User: The target is an HNH endonuclease from Clostridium.

Target sequence: MSSEIHFCAICGSSYAVEDHHIMFRSQIKPLEKCPYNHIYLCPKHHRDPKEGVHFNAELDAKLKAAFKLQLEKLFTKDTYTLREIRDILKIGNNAVNKLCKNMWTYEGRYKRDDIIRACTSKYIE

Starting minibinder: MSEFERELEKIKKELEAALKEGSKSTSELVDYAMELIKKLAKKFGGKFSAEEEFAMIQLALAFIVRSLIYQNQ

The predicted pose of the binder on its target:
């Protein structure tokens, strides 16, 4: 019988795989629909009280590190317009406005390191 | 199986082999994955459905995670 089209990023299992937000919605709401912020995990790596990401700080840190590394490869220029950030992160207009709301601009553009920090830090109002 | 799916599977196998070989650092493995995804995008002229684009993103992200877990730096 054909199984789910999603596989656990850690072990390749297709059993009961669930979508996990690397940066939690409660922390960085604007990344909710960013596809780079989603990863599929089986129950062993998602909810298991010993190995699951919610109880395994080392695994959680590795997921966040992987997300940051991918962002570093996506953002190759020194500065970006708001529209460029939106298109790279694949989020909506309201989401990118909220992500960048309190960031400084430099000649109408946003600096790369500030963008990456906004995507990987805790809650931004 | 579509040509996109066939090419994506080839990339998955190449990345897995590179990780197993152990000759690349994590940074080199990340660069390699992004290079292969970029070549795939160029081959198809950047014409992907939302599902195909998500599959490429997930392949790269999963590989980066596995590189961080299974290859000490």

Reply: All structures and binding outcomes here are computer predictions, not measurements.

User: In the first trial, what affinity change is expected with tyrosine in place of the binder's Asp31, methionine in place of Ile57 and arginine in place of Ile69?

Reply: A large predicted decrease, with no reliable pose. The starting design remains the parent, the best so far. Its Asp31 forms a salt bridge with target Lys73, Ile57 rests on target Pro35, Tyr36 and Lys90, and Ile69 on target Ile10 and Lys62. Arginine beside that last lysine may be repelled.

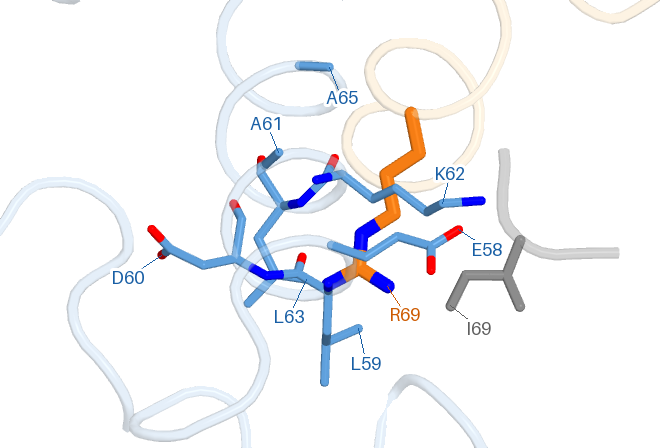
Arginine in place of Ile69, overlaid on the parent's pose near target Lys62, with the old side chain gray, the new orange and the target blue. In every panel, a dashed line is a polar contact in that particular model; the text goes by what most predictions agree on, which may be fewer bonds.

User: Does tryptophan in place of both Asp31 and Ile57, with methionine in place of Val65, leave binding intact?

Reply: No, predicted binding is severely impaired, and the pose is again uncertain. Tryptophan cannot form the salt bridge, and methionine may fit poorly where Val65 meets target Leu63 and Ala66.

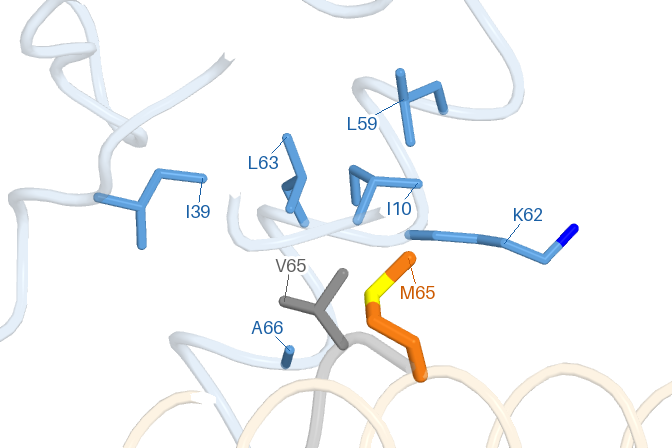
Methionine in place of Val65, with target Leu63 and Ala66.

User: Are asparagine in place of Ala60, aspartate in place of Leu61 and phenylalanine in place of Tyr70 likely to strengthen binding?

Reply: No, they are predicted to weaken it. Leu61 nestles among target Ile22, Ile39, Ala66 and Gln70, whereas aspartate touches only target Tyr36. Losing that largely nonpolar packing probably outweighs Asn60's new hydrogen bond to target Gln70. Position 70 stays peripheral.

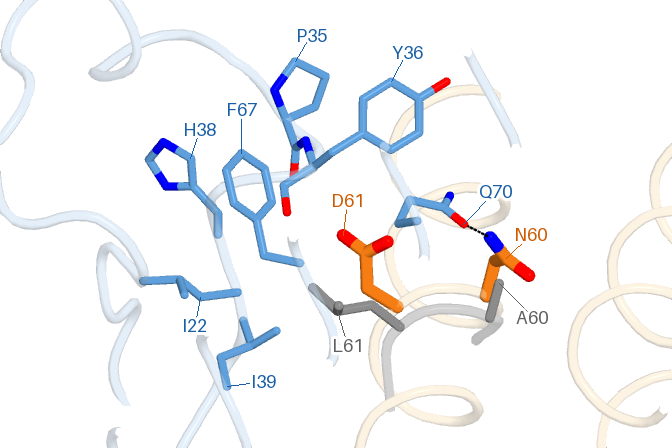
Aspartate in place of Leu61 and asparagine in place of Ala60, with target Tyr36 and Gln70.

User: What is expected from asparagine in place of Gln58, valine in place of Leu61, glutamine in place of Ile64 and lysine in place of Val65?

Reply: A steep drop in predicted affinity, without a dependable pose. Shortening Gln58 may break its hydrogen bond to the backbone of target His38, while the other substitutions shrink or add polarity to three hydrophobic contacts.

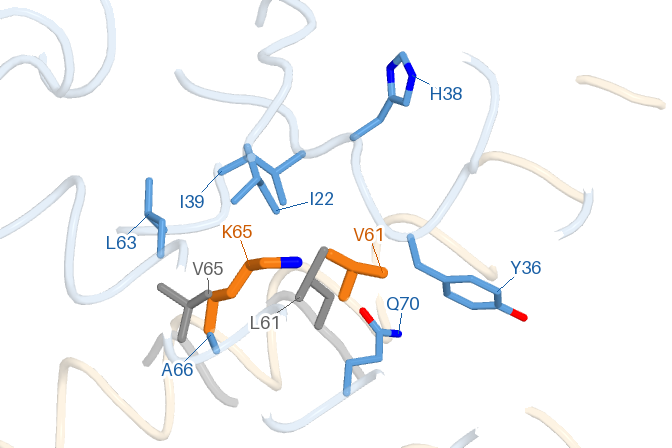
Lysine in place of Val65 and valine in place of Leu61, with target Ile39 and Leu63.

User: Does binding survive asparagine in place of Ser27, serine in place of Ala62 and aspartate in place of Asn72?

Reply: Yes, predicted binding improves, making this the parent. Ser62 keeps alanine's contact with target Ala9 and adds a hydrogen bond to its backbone. Asn27, at a previously unengaged position, hydrogen-bonds to target Lys73. Either bond may help; Asp72 has no lasting contact here.

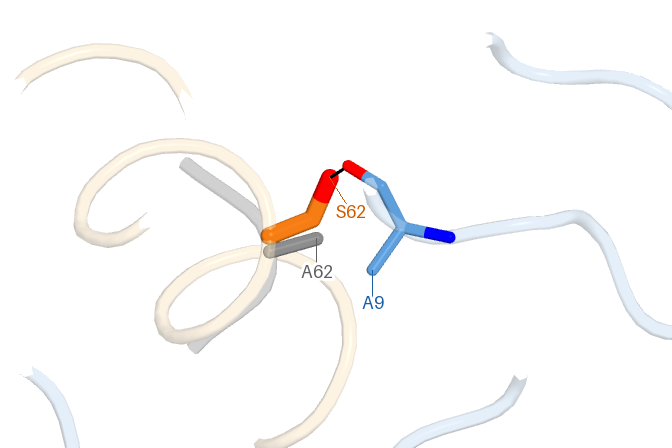
Serine in place of Ala62, with target Ala9.

User: Should alanine in place of Val30, glutamate in place of Lys42 and serine in place of Glu51 strengthen binding?

Reply: Yes, the prediction improves, and all three carry forward. Glu51 sits close to target Glu4, so serine plausibly relieves repulsion, though it loses the contacts there. Position 30 moves from target Lys73 to Leu69, and position 42 stays clear of the target.

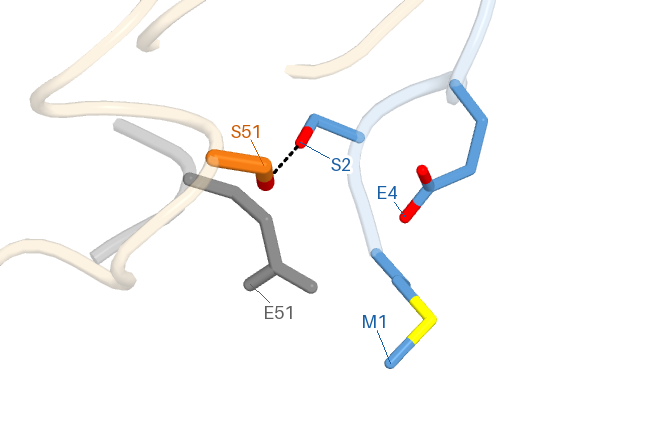
Serine in place of Glu51, with target Met1 and Glu4.

User: How should affinity change with arginine in place of Glu53, leucine in place of Phe54 and glutamine in place of Arg66?

Reply: Hardly at all in the prediction, so the parent stays. The salt bridge to target Lys90 disappears, and leucine keeps only target Tyr40 of phenylalanine's partners. Gln66 may compensate by hydrogen-bonding to the backbone of target Ile10 as well as Ala9.

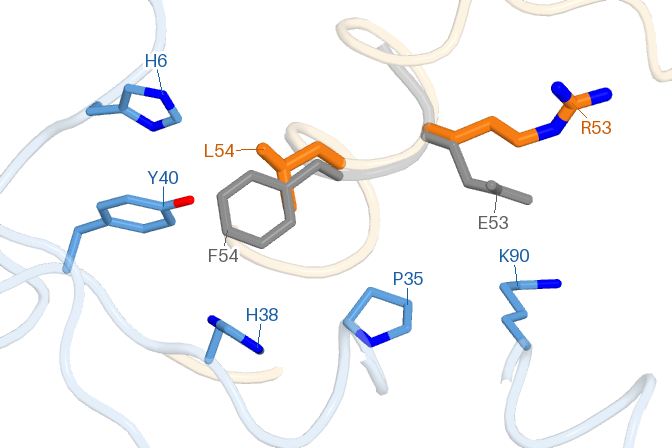
Leucine in place of Phe54 and arginine in place of Glu53, with target Tyr40 and Lys90.

User: Is binding preserved with glutamate in place of Phe54 and leucine in place of both Ile57 and Arg66?

Reply: No, it is predicted to suffer. Phe54 covers target His6, Pro35, His38 and Tyr40, a patch of rings where glutamate reaches only the proline. Leu57 shifts from target Pro35 toward Leu74, and Leu66 loses the hydrogen bond to target Ala9.

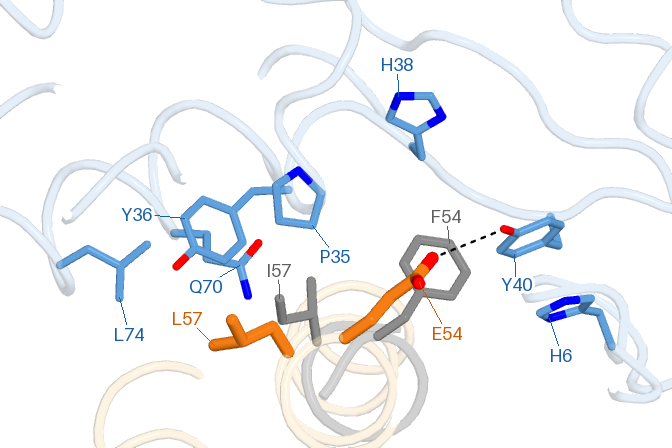
Leucine in place of Ile57 and glutamate in place of Phe54, with target Pro35 and Tyr36.

User: Are arginine in place of Gln58, phenylalanine in place of Leu61 and alanine in place of Ile64 likely to help?

Reply: No, predicted binding is far weaker. Phe61 touches more of the target than leucine, but Arg58 loses the backbone bond to target His38 and Ala64 only grazes target Ala66. Binder Met34 and Phe54 also lose contacts, perhaps because the added bulk disturbs the fit.

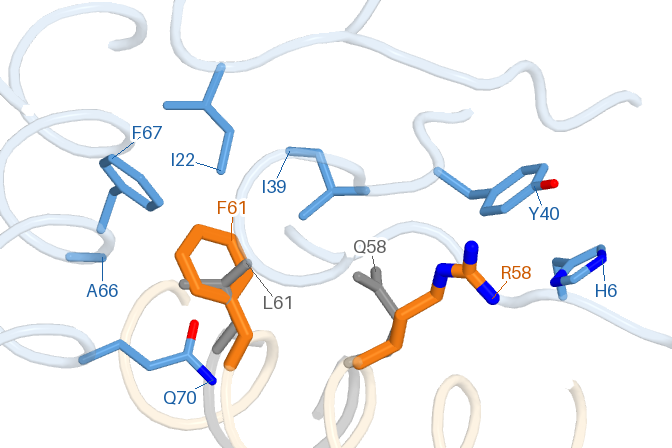
Phenylalanine in place of Leu61 and arginine in place of Gln58, with target Ile39, Tyr40 and Phe67.

User: What is expected from glutamate in place of Asp31, Leu61 and Arg66, plus methionine in place of Ile64?

Reply: A large predicted loss, with no trustworthy pose. Like aspartate earlier, Glu61 may suit leucine's pocket poorly. Glu66 also cannot donate arginine's hydrogen bond to target Ala9.

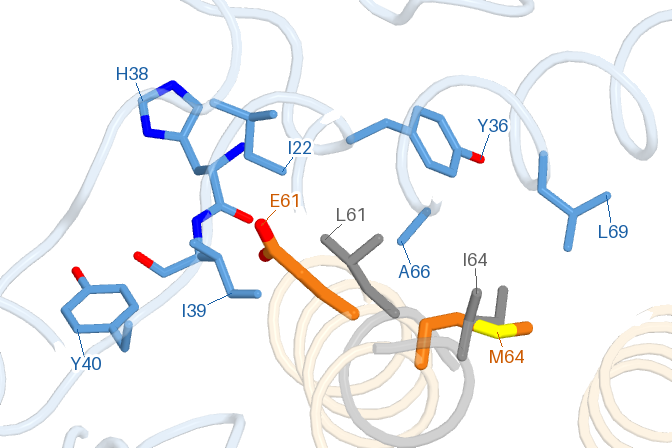
Glutamate in place of Leu61 and methionine in place of Ile64, overlaid on the parent's pose near target Ile39 and Ala66.

User: Do histidine in place of Glu5, valine in place of Phe54 and tryptophan in place of Ile64 leave binding intact?

Reply: No, predicted binding falls sharply. Valine seems too short for Phe54's patch and loses it entirely. Trp64 trades target Ala66 for Leu69 and Gln70, while position 5 remains outside the interface.

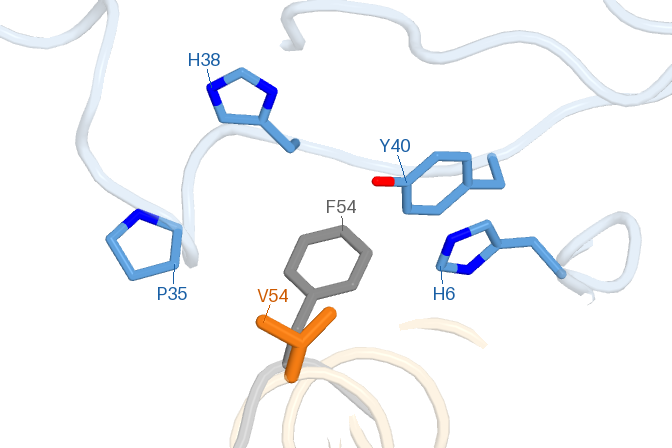
Valine in place of Phe54, with target Pro35, His38 and Tyr40.

User: Might tryptophan in place of Gln58, valine in place of Leu61 and lysine in place of Arg66 strengthen binding?

Reply: No, they are predicted to weaken it greatly. Trp58 lies against target His6, Phe7 and Tyr40, but the backbone bonds from positions 58, 62 and 66 vanish. Val61 retains only target Ile39. Extra aromatic contact apparently cannot cover these losses.

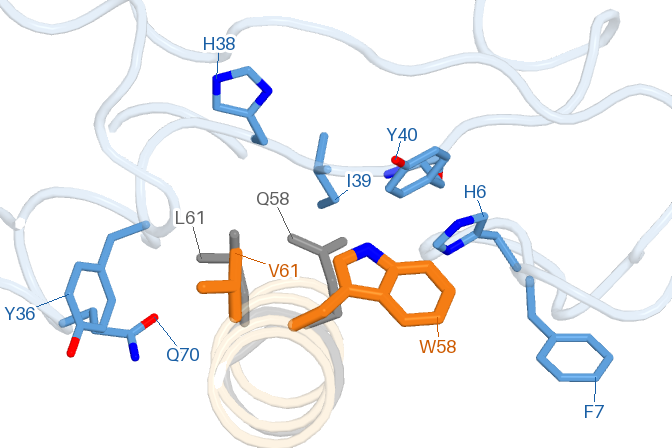
Valine in place of Leu61 and tryptophan in place of Gln58, with target Phe7, Ile39 and Tyr40.

User: What affinity change is expected with glutamate in place of Asn27, aspartate in place of Ser49 and tyrosine in place of Val65?

Reply: None to speak of in the prediction, so none is kept. Glu27 turns the hydrogen bond with target Lys73 into a salt bridge, and Asp49 makes no contact. Tyr65 reaches beyond target Leu63 to Ile10, Ile39, Lys62 and the Leu59 backbone. Binder Ile69 loses its former partners, possibly cancelling the gain.

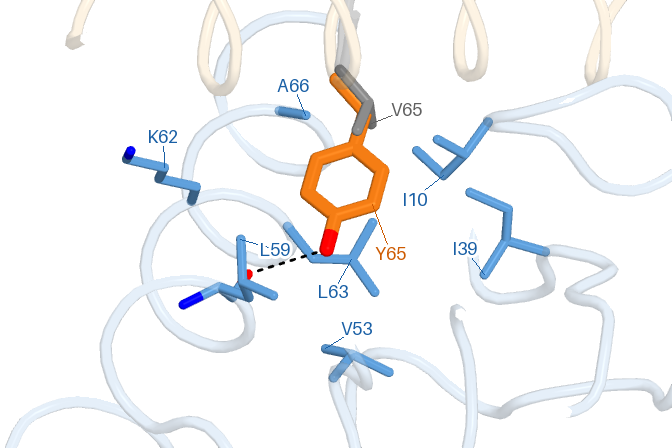
Tyrosine in place of Val65, with target Ile10, Leu59 and Leu63.

User: Does binding withstand valine in place of Phe48, glutamine in place of Glu53, and lysine in place of both Ala55 and Leu61?

Reply: Yes, and it is predicted to improve, giving a new parent. Lys61's hydrocarbon stem can pack much as leucine does, against target Ile22, Ile39 and Gln70, and it adds hydrogen bonds to target Gln70 and the Tyr36 backbone. Lys55 gains a salt bridge to target Glu4. Gln53 touches target Lys90 without the salt bridge, and Val48 makes no contact. No substitution can be credited alone.

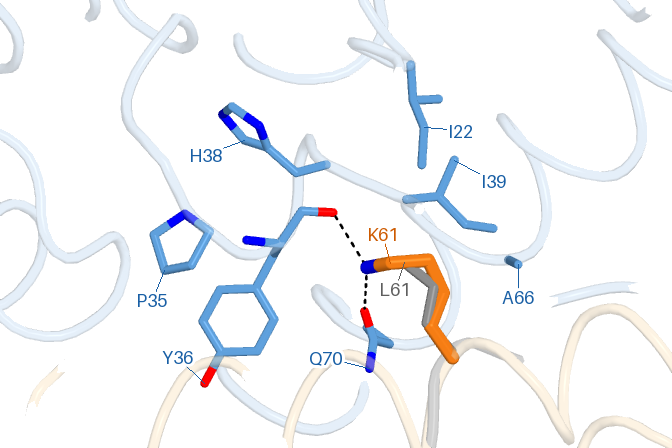
Lysine in place of Leu61, with target Ile22, Tyr36, Ile39 and Gln70.

User: Are glycine in place of Phe54, methionine in place of Ile64 and leucine in place of Val65 likely to tighten binding?

Reply: No, predicted binding is much weaker, and the binder shifts. Glycine, with no side chain, abandons Phe54's patch. Positions 64 and 65 leave the target helix carrying Leu63 and Ala66 and merely brush the loop around target Ala9.

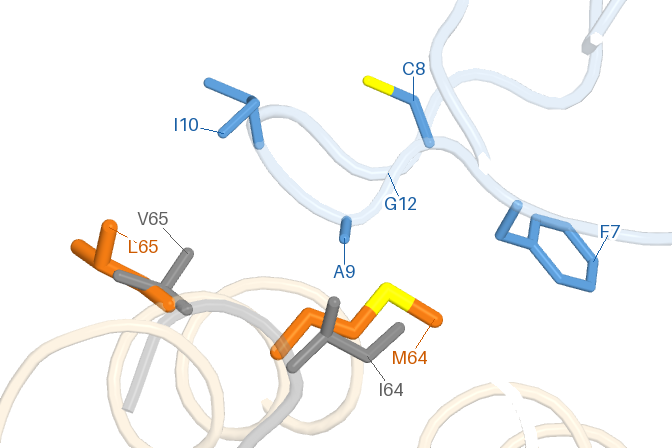
Methionine in place of Ile64 and leucine in place of Val65, with the parent overlaid on the new pose near target Ala9 and Ile10.

User: What is expected from methionine in place of Ser51, leucine in place of Phe54, arginine in place of Lys61 and lysine in place of Leu68?

Reply: A large predicted decrease, with the pose unresolved. Leu54 appeared in a neutral trial, so suspicion falls more on the others. Arginine may crowd Lys61's pocket, and Lys68 brings positive charge where leucine rests on target Lys62, Ala65 and Ala66.

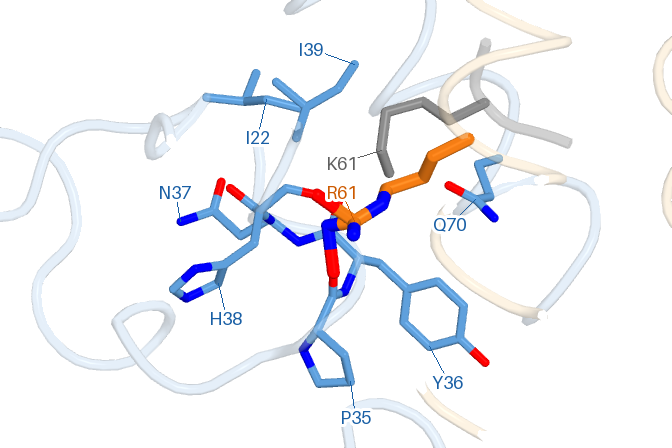
Arginine in place of Lys61, with target Tyr36 and Gln70.

User: Does binding hold with histidine in place of Gln53, leucine in place of Lys55, alanine in place of Gln58 and arginine in place of Lys61?

Reply: No, it is predicted to weaken severely. Arg61 keeps lysine's hydrogen bonds and adds another, but Ala58 loses those to the backbone of target Pro35 and His38. Leu55 gives up the salt bridge to target Glu4, and His53 moves from target Lys90 to Tyr36.

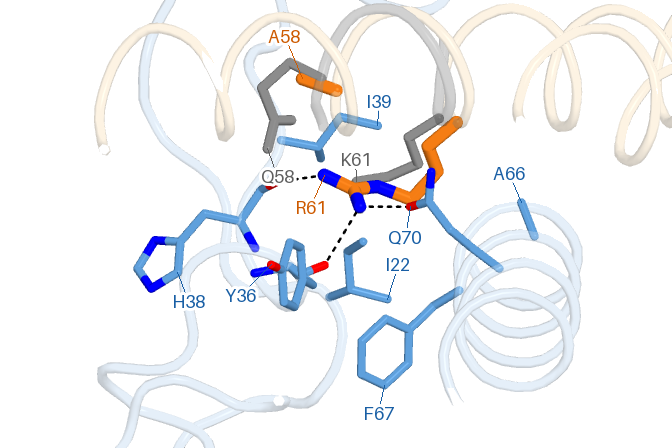
Arginine in place of Lys61 and alanine in place of Gln58, with target Tyr36, His38 and Gln70.

User: Should valine in place of Ser51, tyrosine in place of Ile57 and phenylalanine in place of Leu68 strengthen binding?

Reply: No, predicted binding is far weaker. Tyr57 exchanges target Pro35 for Leu74, Phe68 adds target Leu69 to leucine's contacts, and position 51 still only skims target Glu4. These modest changes do not explain so large a loss.

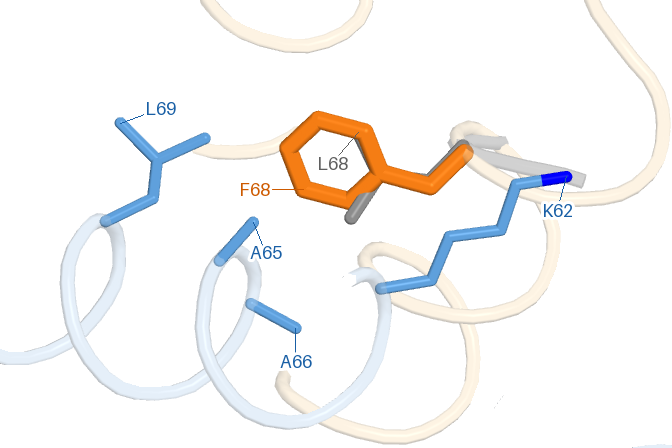
Phenylalanine in place of Leu68, with target Lys62, Ala65, Ala66 and Leu69.

User: Which design is best overall?

Reply: The one from the trial introducing Lys55 and Lys61, which inherits the substitutions of the Ser62 and Ser51 trials. Its modelled interface is confident, and its predicted binding is far better than at the start.

Final sequence: MSEFERELEKIKKELEAALKEGSKSTNELADYAMELIKKLAEKFGGKVSASEQFKMIQLAKSFIVRSLIYQDQ

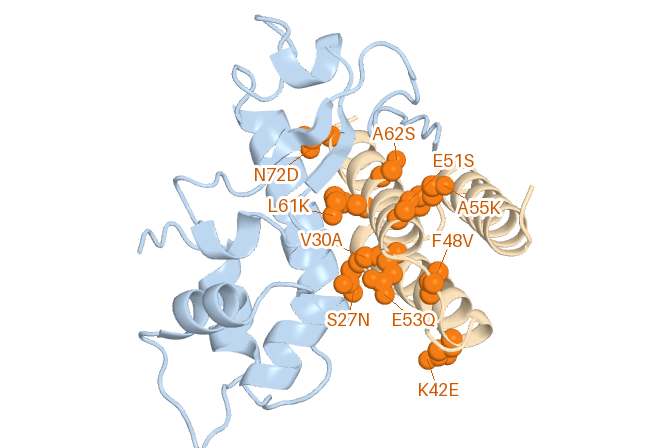
The final complex, with the target pale blue, the binder pale orange and substituted side chains as orange spheres.

User: What does this target want from a binder?

Reply: The predictions favor a third helix that combines close packing with hydrogen bonds to the target's backbone. Phe54 covers target Pro35, His38 and Tyr40, with Ile57 alongside, while Ile64, Val65, Leu68 and Ile69 offer aliphatic side chains to the target helix spanning Lys62 to Leu69. Gln58, Ser62 and Arg66 supply backbone bonds. Position 61 suits leucine or lysine, which packs and hydrogen-bonds at once. From the second helix, Asn27, Asp31 and Met34 surround target Lys73. Opposite charges are favored at the edges, with Lys55 near target Glu4 and Asp72 near target Lys62.

The predictions argue against tiny or acidic residues at 54, acids, valine, phenylalanine or arginine at 61, and replacing Asp31, Ile57, Gln58 or Ile64. Every trial combines substitutions, so each of these preferences is an inference.